The target is the energy transducer TonB from an unclassified Dysgonomonas.

Target sequence: MRIFKTTLLILLTTLAINLNAQNEIIINKALEIQCEEDSNEESTEEKPYVFVEQMPSFVGAEMAMVEFIHTNLVYPEEALKEGVQGRIVIRFVVTRDGDLTGITVLRGIGHGCDEEAVRIVESMPRWTPGSQNGVAVPVYYTLIVPFRLPAKDTGVAD

Starting minibinder sequence: SIAKLLLKIARKIAKDGTIKSANEYNIIKQMLAYYYYENPDDDDLSDELIDLAYEFRYLMIDFEKKNQ

Modelled complex:
Amino acid sequence: MRIFKTTLLILLTTLAINLNAQNEIIINKALEIQCEEDSNEESTEEKPYVFVEQMPSFVGAEMAMVEFIHTNLVYPEEALKEGVQGRIVIRFVVTRDGDLTGITVLRGIGHGCDEEAVRIVESMPRWTPGSQNGVAVPVYYTLIVPFRLPAKDTGVAD
Amino acid sequence: SIAKLLLKIARKIAKDGTIKSANEYNIIKQMLAYYYYENPDDDDLSDELIDLAYEFRYLMIDFEKKNQ
């Protein structure tokens, strides 16, 4: 009996992916699963959330964050000389106080870029913390830091 | 898996060319974190998610301006 309910639930959520109203149902289900996992594990330390009702944000939101990264990024000399480009994926925890902890490079490109990406995150002002049910909670955040070489005369596209 | 479901949603948003709800906005903000939480060593799928997440930054900025 319970196996049928679980299988039916999975099937129904899969079939509903194509509807906007069902996207909301799917997200709510994901939030409930995370909440139940946290309760079942009974972590004494507050395990960071992955999804919350209000995600943490850089002050000034996405536009301000993109500008901050652009303004503060110093292309490493080794990466410039070797023509290294790419996107670095950094994960950190935004604490309930808005501090950034647990800064980890999930995917790097080397040549000094990984260290520069970490430095940028470490230099960020305090974030607006995420919240669940109106309560500030620690939340994982994954940030992409792009390293694009200025092509010589990037505006001269031949 | 939930990661593959998120990827399907992300592909739909990319095809739409806009973010239509707060739920879609929240999905986009966290899809990389959730993907790596479930699949810490998967390099192939993460490339597509990274590209989509980077492209979505512009869609997120537009959504934020509308909702101030």

All structures and binding effects described here are computed estimates, which only experiments could confirm.

The first round changes leucine 5 to alanine in helix 1 of the starting binder, the initial baseline, where the leucine rests against target Ile26. Predicted affinity is essentially unchanged, and the substitution is not kept. Alanine still reaches Ile26, while binder Tyr34 and Tyr37 pick up contacts with target Ala30 and Glu37. The bulk of leucine appears unnecessary here.

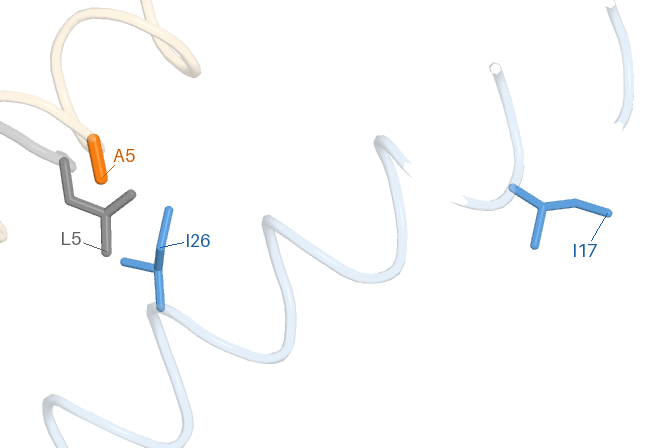
Leucine 5 to alanine near target Ile17 and Ile26, with the old side chain in gray, the new one in orange and target residues in blue. In every panel, a dashed line is a polar contact in that particular model; the description keeps to bonds found in a majority of the models.

The next substitution is alanine 33 to histidine in helix 2, where the alanine only grazes target Val50 and Thr142. The calculation has no clear preference, so alanine stays. Histidine lies against target Val50, Arg91 and Tyr140. There seems to be room for a ring, but filling it brings no predicted gain.

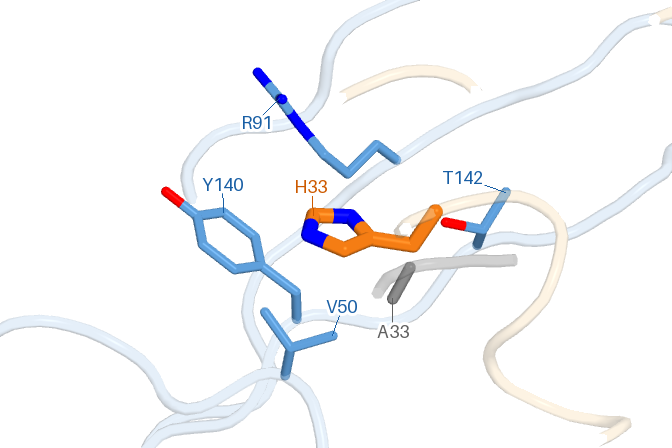
Alanine 33 to histidine, with target Val50, Arg91, Tyr140 and Thr142.

Round 3 converts tyrosine 37 to histidine, at a helix 2 position that contacts target Val50. The variant performs about as well as the baseline in silico and is set aside. Histidine makes no lasting contact with the target, while binder Ile50 gains one with target Ile144. The tyrosine's contact probably contributes little in this pose.

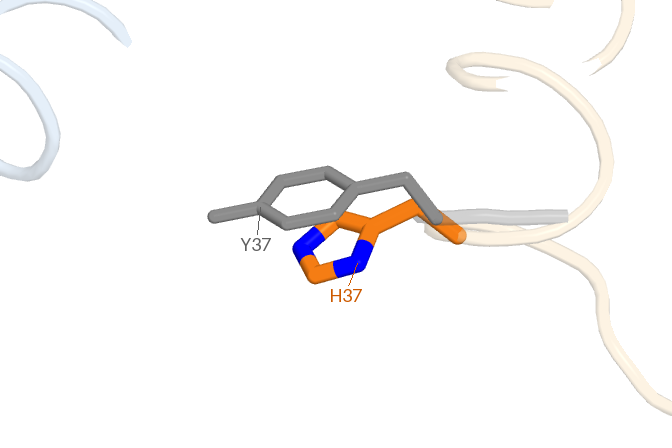
Tyrosine 37 to histidine, with the old binder overlaid on the new pose and no target residue near enough to draw.

In helix 3, round 4 changes tyrosine 54 to arginine. The tyrosine ring sits against target Arg87, Ile144 and Pro146. This variant is predicted to bind far worse and is dropped. It cannot be placed reliably on the target, so its contacts are unknown, but a positive charge beside Arg87 would plausibly be repelled.

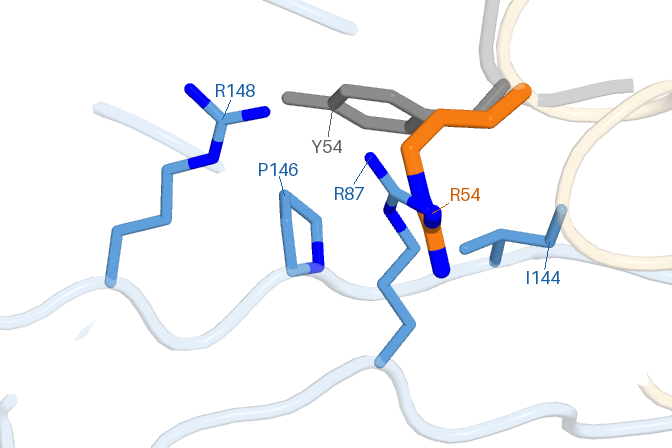
Tyrosine 54 to arginine, overlaid on the earlier design's pose, with target Arg87, Ile144, Pro146 and Arg148.

One helical turn away, round 5 changes isoleucine 50 to lysine. The isoleucine nestles among target Arg87, Val89 and Arg107. Predicted affinity falls, and isoleucine is retained. The variant's binding mode is uncertain. Lysine would put a charge against a valine and between two arginines, whose aliphatic stems probably suit a nonpolar partner better.

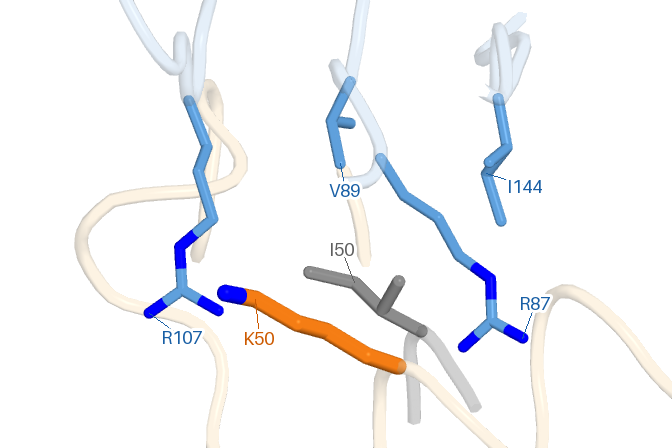
Isoleucine 50 to lysine, overlaid on the earlier design's pose, with target Arg87, Val89, Arg107 and Ile144.

Round 6 tests glutamate 64 to asparagine near the end of helix 3. The glutamate touches target Ala61 and Glu62 and hydrogen bonds to the Glu62 backbone, although this brings like charges close together. The calculation disfavors the substitution, which is discarded. No dependable pose emerges. The shorter asparagine may fail to reach the backbone, a loss that could outweigh any relief from repulsion.

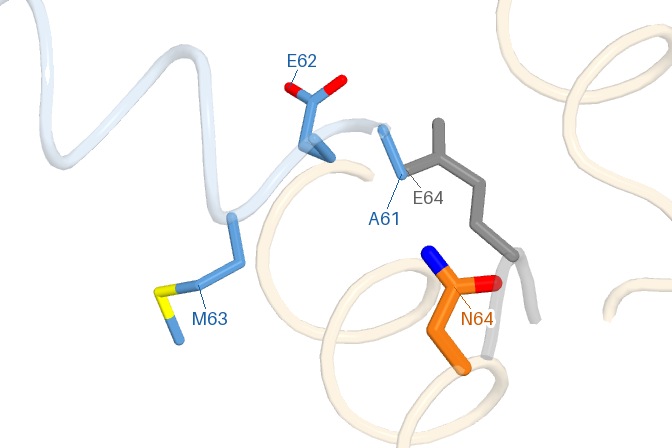
Glutamate 64 to asparagine, with target Ala61, Glu62 and Met63.

Round 7 changes isoleucine 50 to aspartate, again at the contact with target Arg87, Val89 and Arg107. The variant is expected to be a weaker binder, and the baseline stands. Its placement is also unresolved. Since charges of both signs fare poorly, even one complementary to the arginines, the likely requirement is hydrophobic contact around Val89.

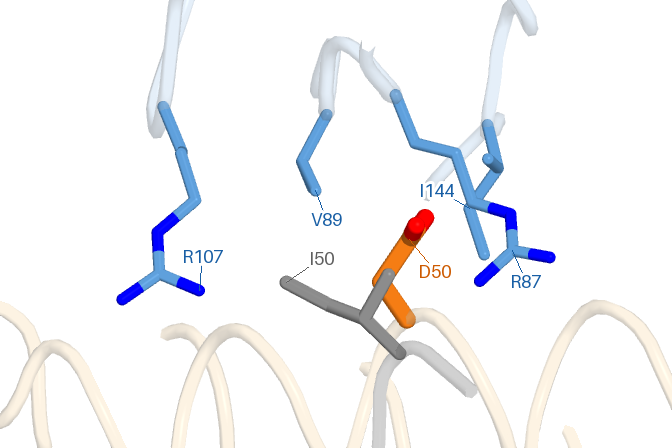
Isoleucine 50 to aspartate, overlaid on the earlier design's pose, with target Arg87, Val89, Arg107 and Ile144.

The substitution in round 8 is asparagine 23 to proline, early in helix 2, where the asparagine touches target Ile27. Predicted binding stays about level, and asparagine remains. Proline has no persistent target contact, suggesting that the one with Ile27 matters little. Proline is also often tolerated in the first turn of a helix.

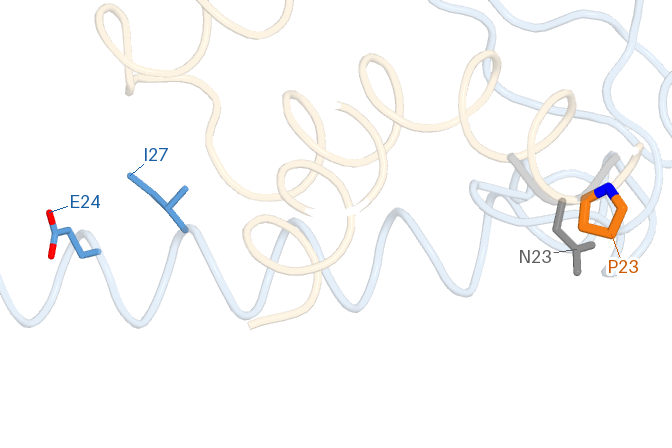
Asparagine 23 to proline, with target Glu24 and Ile27.

Round 9 changes tyrosine 54 to threonine, removing the ring that lies on target Arg87, Ile144 and Pro146. The variant outperforms the baseline in silico and replaces it. Threonine hydrogen bonds to Arg87. Elsewhere, binder Tyr25 hydrogen bonds to target Glu62 and binder Asn26 meets target Met55. Binder Lys29 loses its bond to the target Pro56 backbone, and binder Glu64 no longer holds its charge near Glu62. A small, neutral hydrogen-bonding group apparently suits Arg87 better than a ring or another positive charge, though the distant adjustments may also contribute.

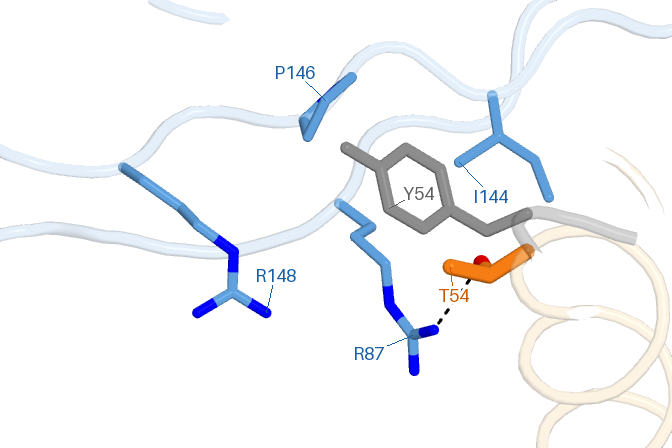
Tyrosine 54 to threonine, with target Arg87, Ile144, Pro146 and Arg148.

On the Thr54 baseline, round 10 changes leucine 32 to arginine in helix 2. The leucine contacts Thr142 and Ile144 on a target strand. Predicted affinity drops sharply, so the substitution is rejected. Arginine hydrogen bonds to target Tyr141, but the binder shifts, and its Tyr25 and Asn26 lose their contacts with target Glu62 and Met55. A long, charged side chain probably fits poorly in the space leucine occupies.

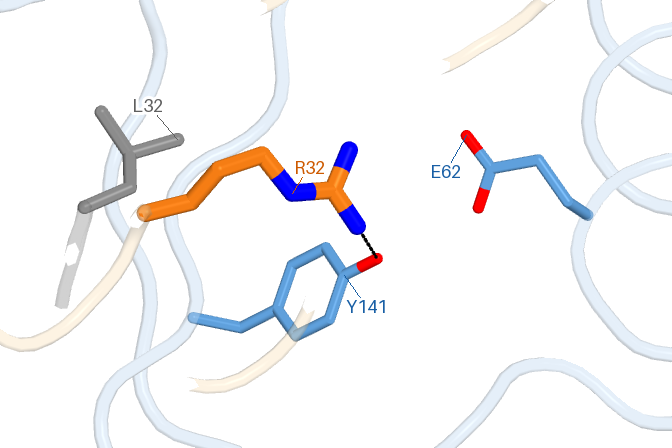
Leucine 32 to arginine, with the old binder overlaid on the new pose, beside target Glu62 and Tyr141.

Round 11 substitutes tyrosine 36 to arginine, also in helix 2, where the ring covers target Val89 and Leu106. The calculation strongly disfavors this variant, and tyrosine stays. The pose moves, arginine settles against target Thr142, and the same Tyr25 and Asn26 contacts disappear from the binder. The likely cost is replacing a ring on a hydrophobic patch with a positive charge in an arginine-rich region.

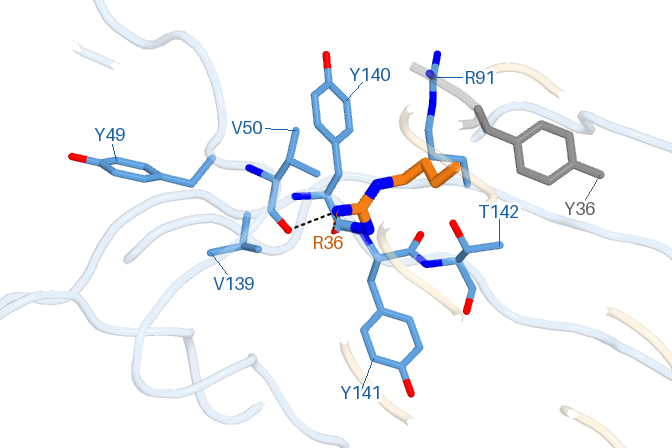
Tyrosine 36 to arginine, with target residues including Val50, Arg91, Tyr140 and Thr142.

Round 12 changes arginine 57 to methionine in helix 3. The arginine touches target Val66, forms a salt bridge with target Glu62 and hydrogen bonds to the target Ile144 backbone. The variant is predicted to bind better and becomes the baseline. Methionine keeps the contacts with Glu62 and Val66 but neither polar interaction. The binder repositions, giving up the Tyr25 and Asn26 contacts with Glu62 and Met55, while its Asn23 hydrogen bonds to target Gln54 and the target Glu53 backbone. A flexible nonpolar chain may suit Val66 and avoid the cost of desolvating a charge, although this cannot be separated from the change in pose.

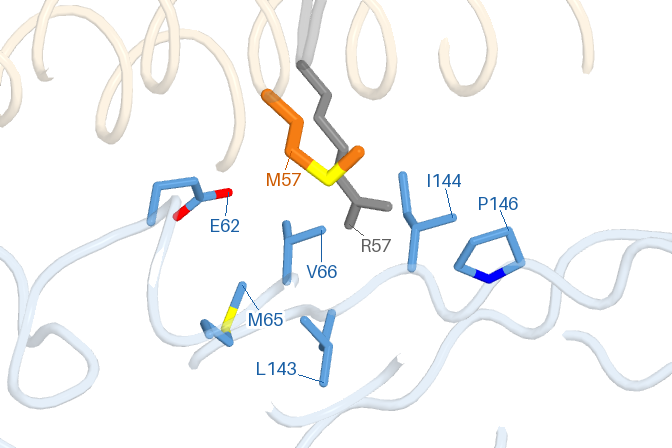
Arginine 57 to methionine, with target Glu62, Met65, Val66, Leu143, Ile144 and Pro146.

With Thr54 and Met57 in place, round 13 repeats leucine 32 to arginine. The leucine now has no regular contact with the target. The variant is expected to be a much weaker binder and is not adopted. Arginine only brushes target Tyr141, Thr142 and Ile144, yet the pose shifts and binder Asn23 loses its hydrogen bonds. Both results at this position suggest that arginine disturbs how helix 2 sits, whether or not the leucine itself touches the target.

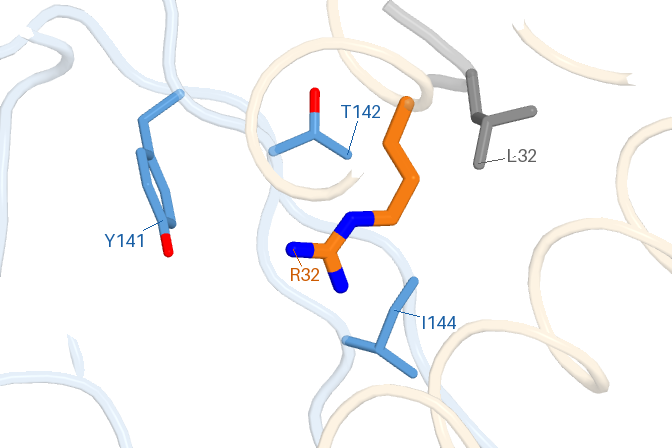
Leucine 32 to arginine, with target Tyr141, Thr142 and Ile144.

Round 14 changes glutamate 38 to proline late in helix 2, where the glutamate has no stable target partner. It underperforms by a wide margin in silico, leaving the baseline unchanged. Proline has no such partner either, but binder Asn26 and Tyr36 lose hydrogen bonds to target Tyr141 and Arg107, respectively. Because proline lacks a backbone amide hydrogen, it may distort the helix that presents these residues.

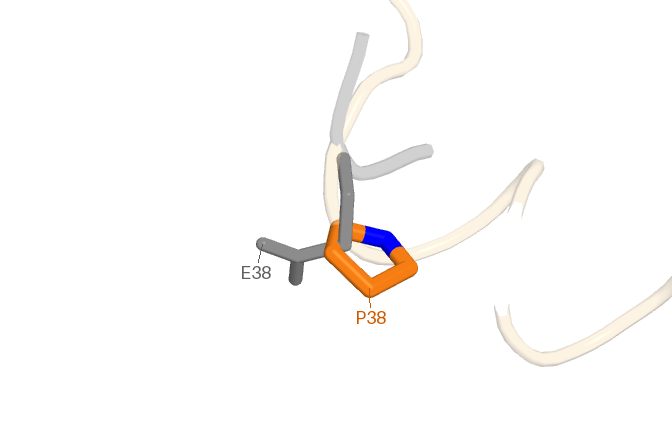
Glutamate 38 to proline, with no target residue close enough to be shown.

In helix 1, round 15 changes lysine 12 to arginine. The lysine lies against target Leu19. Predicted affinity is about the same, and lysine is kept. Arginine does not hold that contact, and binder Leu6 parts from target Ile26, so both contacts appear to be peripheral.

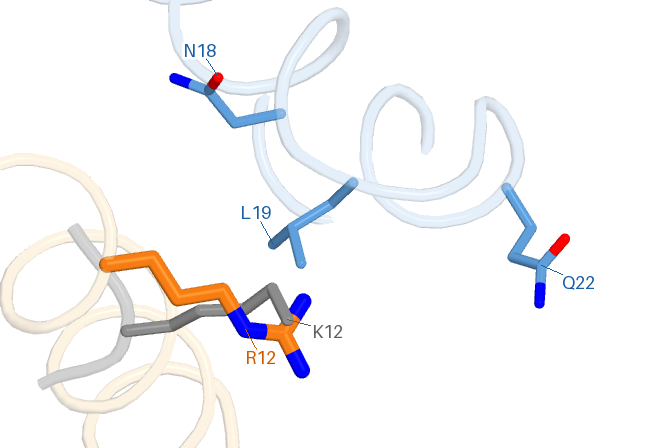
Lysine 12 to arginine, with target Asn18, Leu19 and Gln22.

Round 16 takes aspartate 47 to leucine in helix 3, where the aspartate forms a salt bridge with target Arg107. The calculation rates the two designs similarly, so the baseline holds. Leucine merely skims target Arg87. The salt bridge seems dispensable, perhaps because water competes for both charges.

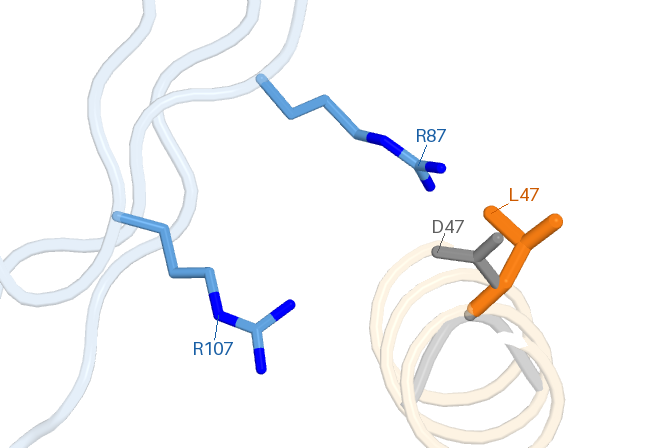
Aspartate 47 to leucine, with target Arg87 and Arg107.

Round 17 revisits tyrosine 36 to arginine. In this baseline the tyrosine contacts target Val89 and Arg107 and hydrogen bonds to the latter. The variant is predicted to bind far worse and is discarded. Arginine makes only glancing contact with target Leu106, the binder moves, and its Asn23 hydrogen bonds are lost. As before, a positive charge seems a poor replacement for a ring beside Val89, and Arg107 may repel it.

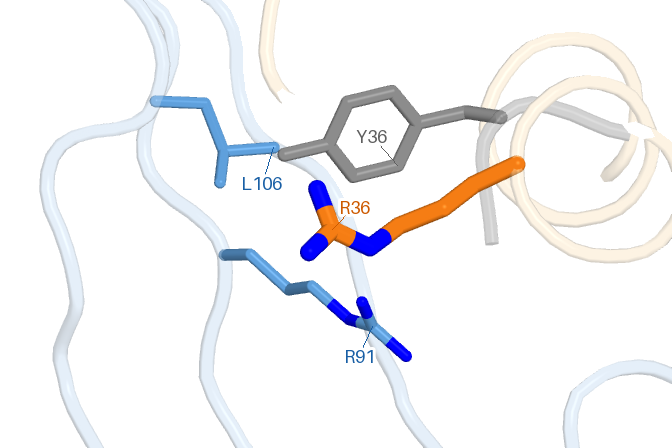
Tyrosine 36 to arginine, with the old binder overlaid on the new pose, beside target Arg91 and Leu106.

Round 18 changes glutamine 30 to serine in the middle of helix 2. The glutamine contacts target Met55, Tyr141 and Thr142 and hydrogen bonds to the Thr142 backbone. Predicted affinity falls steeply, and glutamine is retained. In a shifted pose, serine touches target Phe51 and Met55, and binder Asn26 takes over from Asn23 in bonding to the target loop around Glu53. Serine is probably too short to reach the strand backbone, and the new bonds do not appear to compensate.

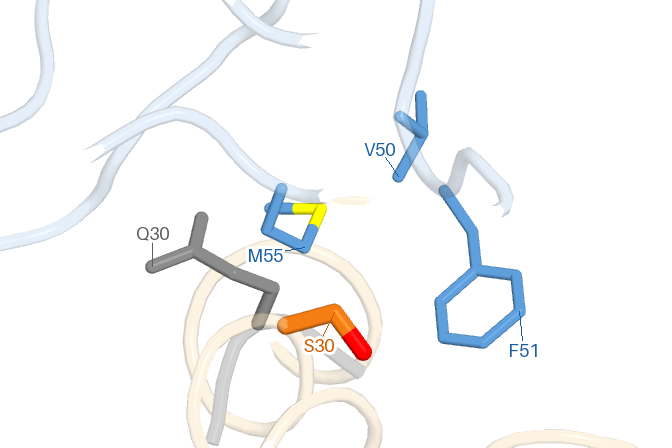
Glutamine 30 to serine, with target Val50, Phe51 and Met55.

Round 19 changes tyrosine 34 to serine, one turn further along helix 2. The tyrosine leans on target Ile33, Val50 and Phe51. This variant is expected to be a much stronger binder and becomes the baseline. Serine contacts target Thr142 as the pose shifts. Binder Ile27 now meets target Met55, Ala33 meets target Ile144, and Tyr37 meets target Val89. Binder Leu6 and Ile9 leave target Ile26, and binder Asn26 loses a bond to the target Pro56 backbone. Removing the ring plausibly lets helix 2 settle more closely against the target strands.

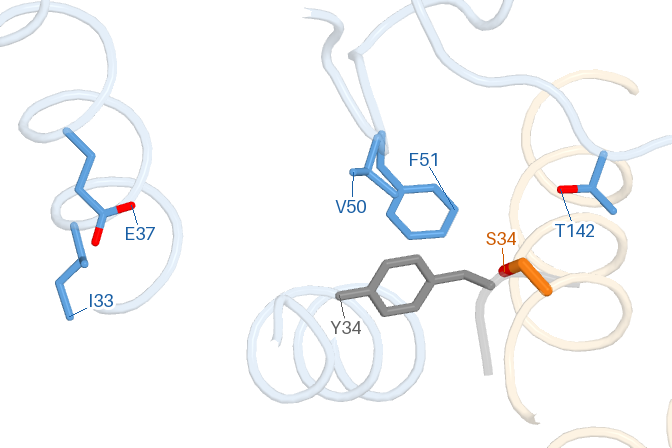
Tyrosine 34 to serine, with target Ile33, Glu37, Val50, Phe51 and Thr142.

The best design overall carries tyrosine 54 to threonine, arginine 57 to methionine and tyrosine 34 to serine. It is predicted to bind far better than the starting design, and its interface is modelled with confidence.

Final sequence: SIAKLLLKIARKIAKDGTIKSANEYNIIKQMLASYYYENPDDDDLSDELIDLATEFMYLMIDFEKKNQ

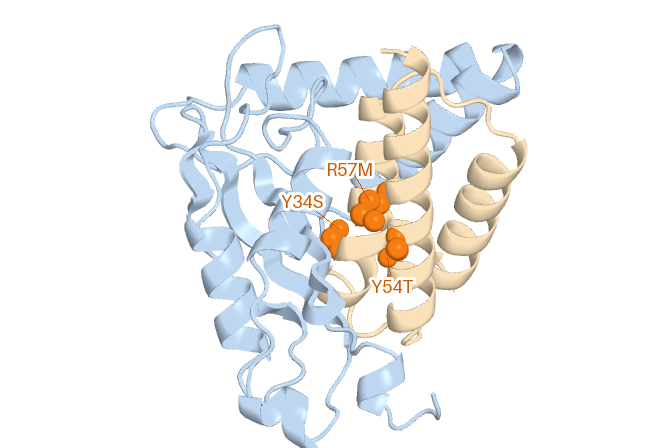
The whole final complex, with the target in pale blue, the binder in pale orange and the side chains that differ from the start as orange spheres.

The predictions favor a binder that lays helices 2 and 3 across the target strands bearing Arg87, Val89, Arg107 and Tyr141 to Ile144. On helix 2, they favor a side chain long enough to hydrogen bond to the target Thr142 backbone, as Gln30 does, and a small one at position 34. Leu32 and Tyr36 are preferred over arginine, although neither is a steady contact in the final model, where binder Tyr37 covers target Val89, Leu106 and Arg107. Binder Asn23, Asn26 and Lys29 add hydrogen bonds to the target Glu53 to Met55 loop and Tyr141, but their value in this pose is untested.

On helix 3, the calculations favor a hydrophobic residue at position 50 against target Val89, a small neutral polar one at 54 near target Arg87, and methionine at 57 against target Val66. They also prefer glutamate to asparagine at 64, where it bonds to the target Glu62 backbone. Salt bridges are not always needed, since those from positions 47 and 57 can be removed without a predicted penalty, and the helix 1 positions tested matter little. The predictions argue against arginine at 32, 36 or 54, either charge at 50, shortening Gln30 to serine, a bulky tyrosine at 34, and proline late in helix 2.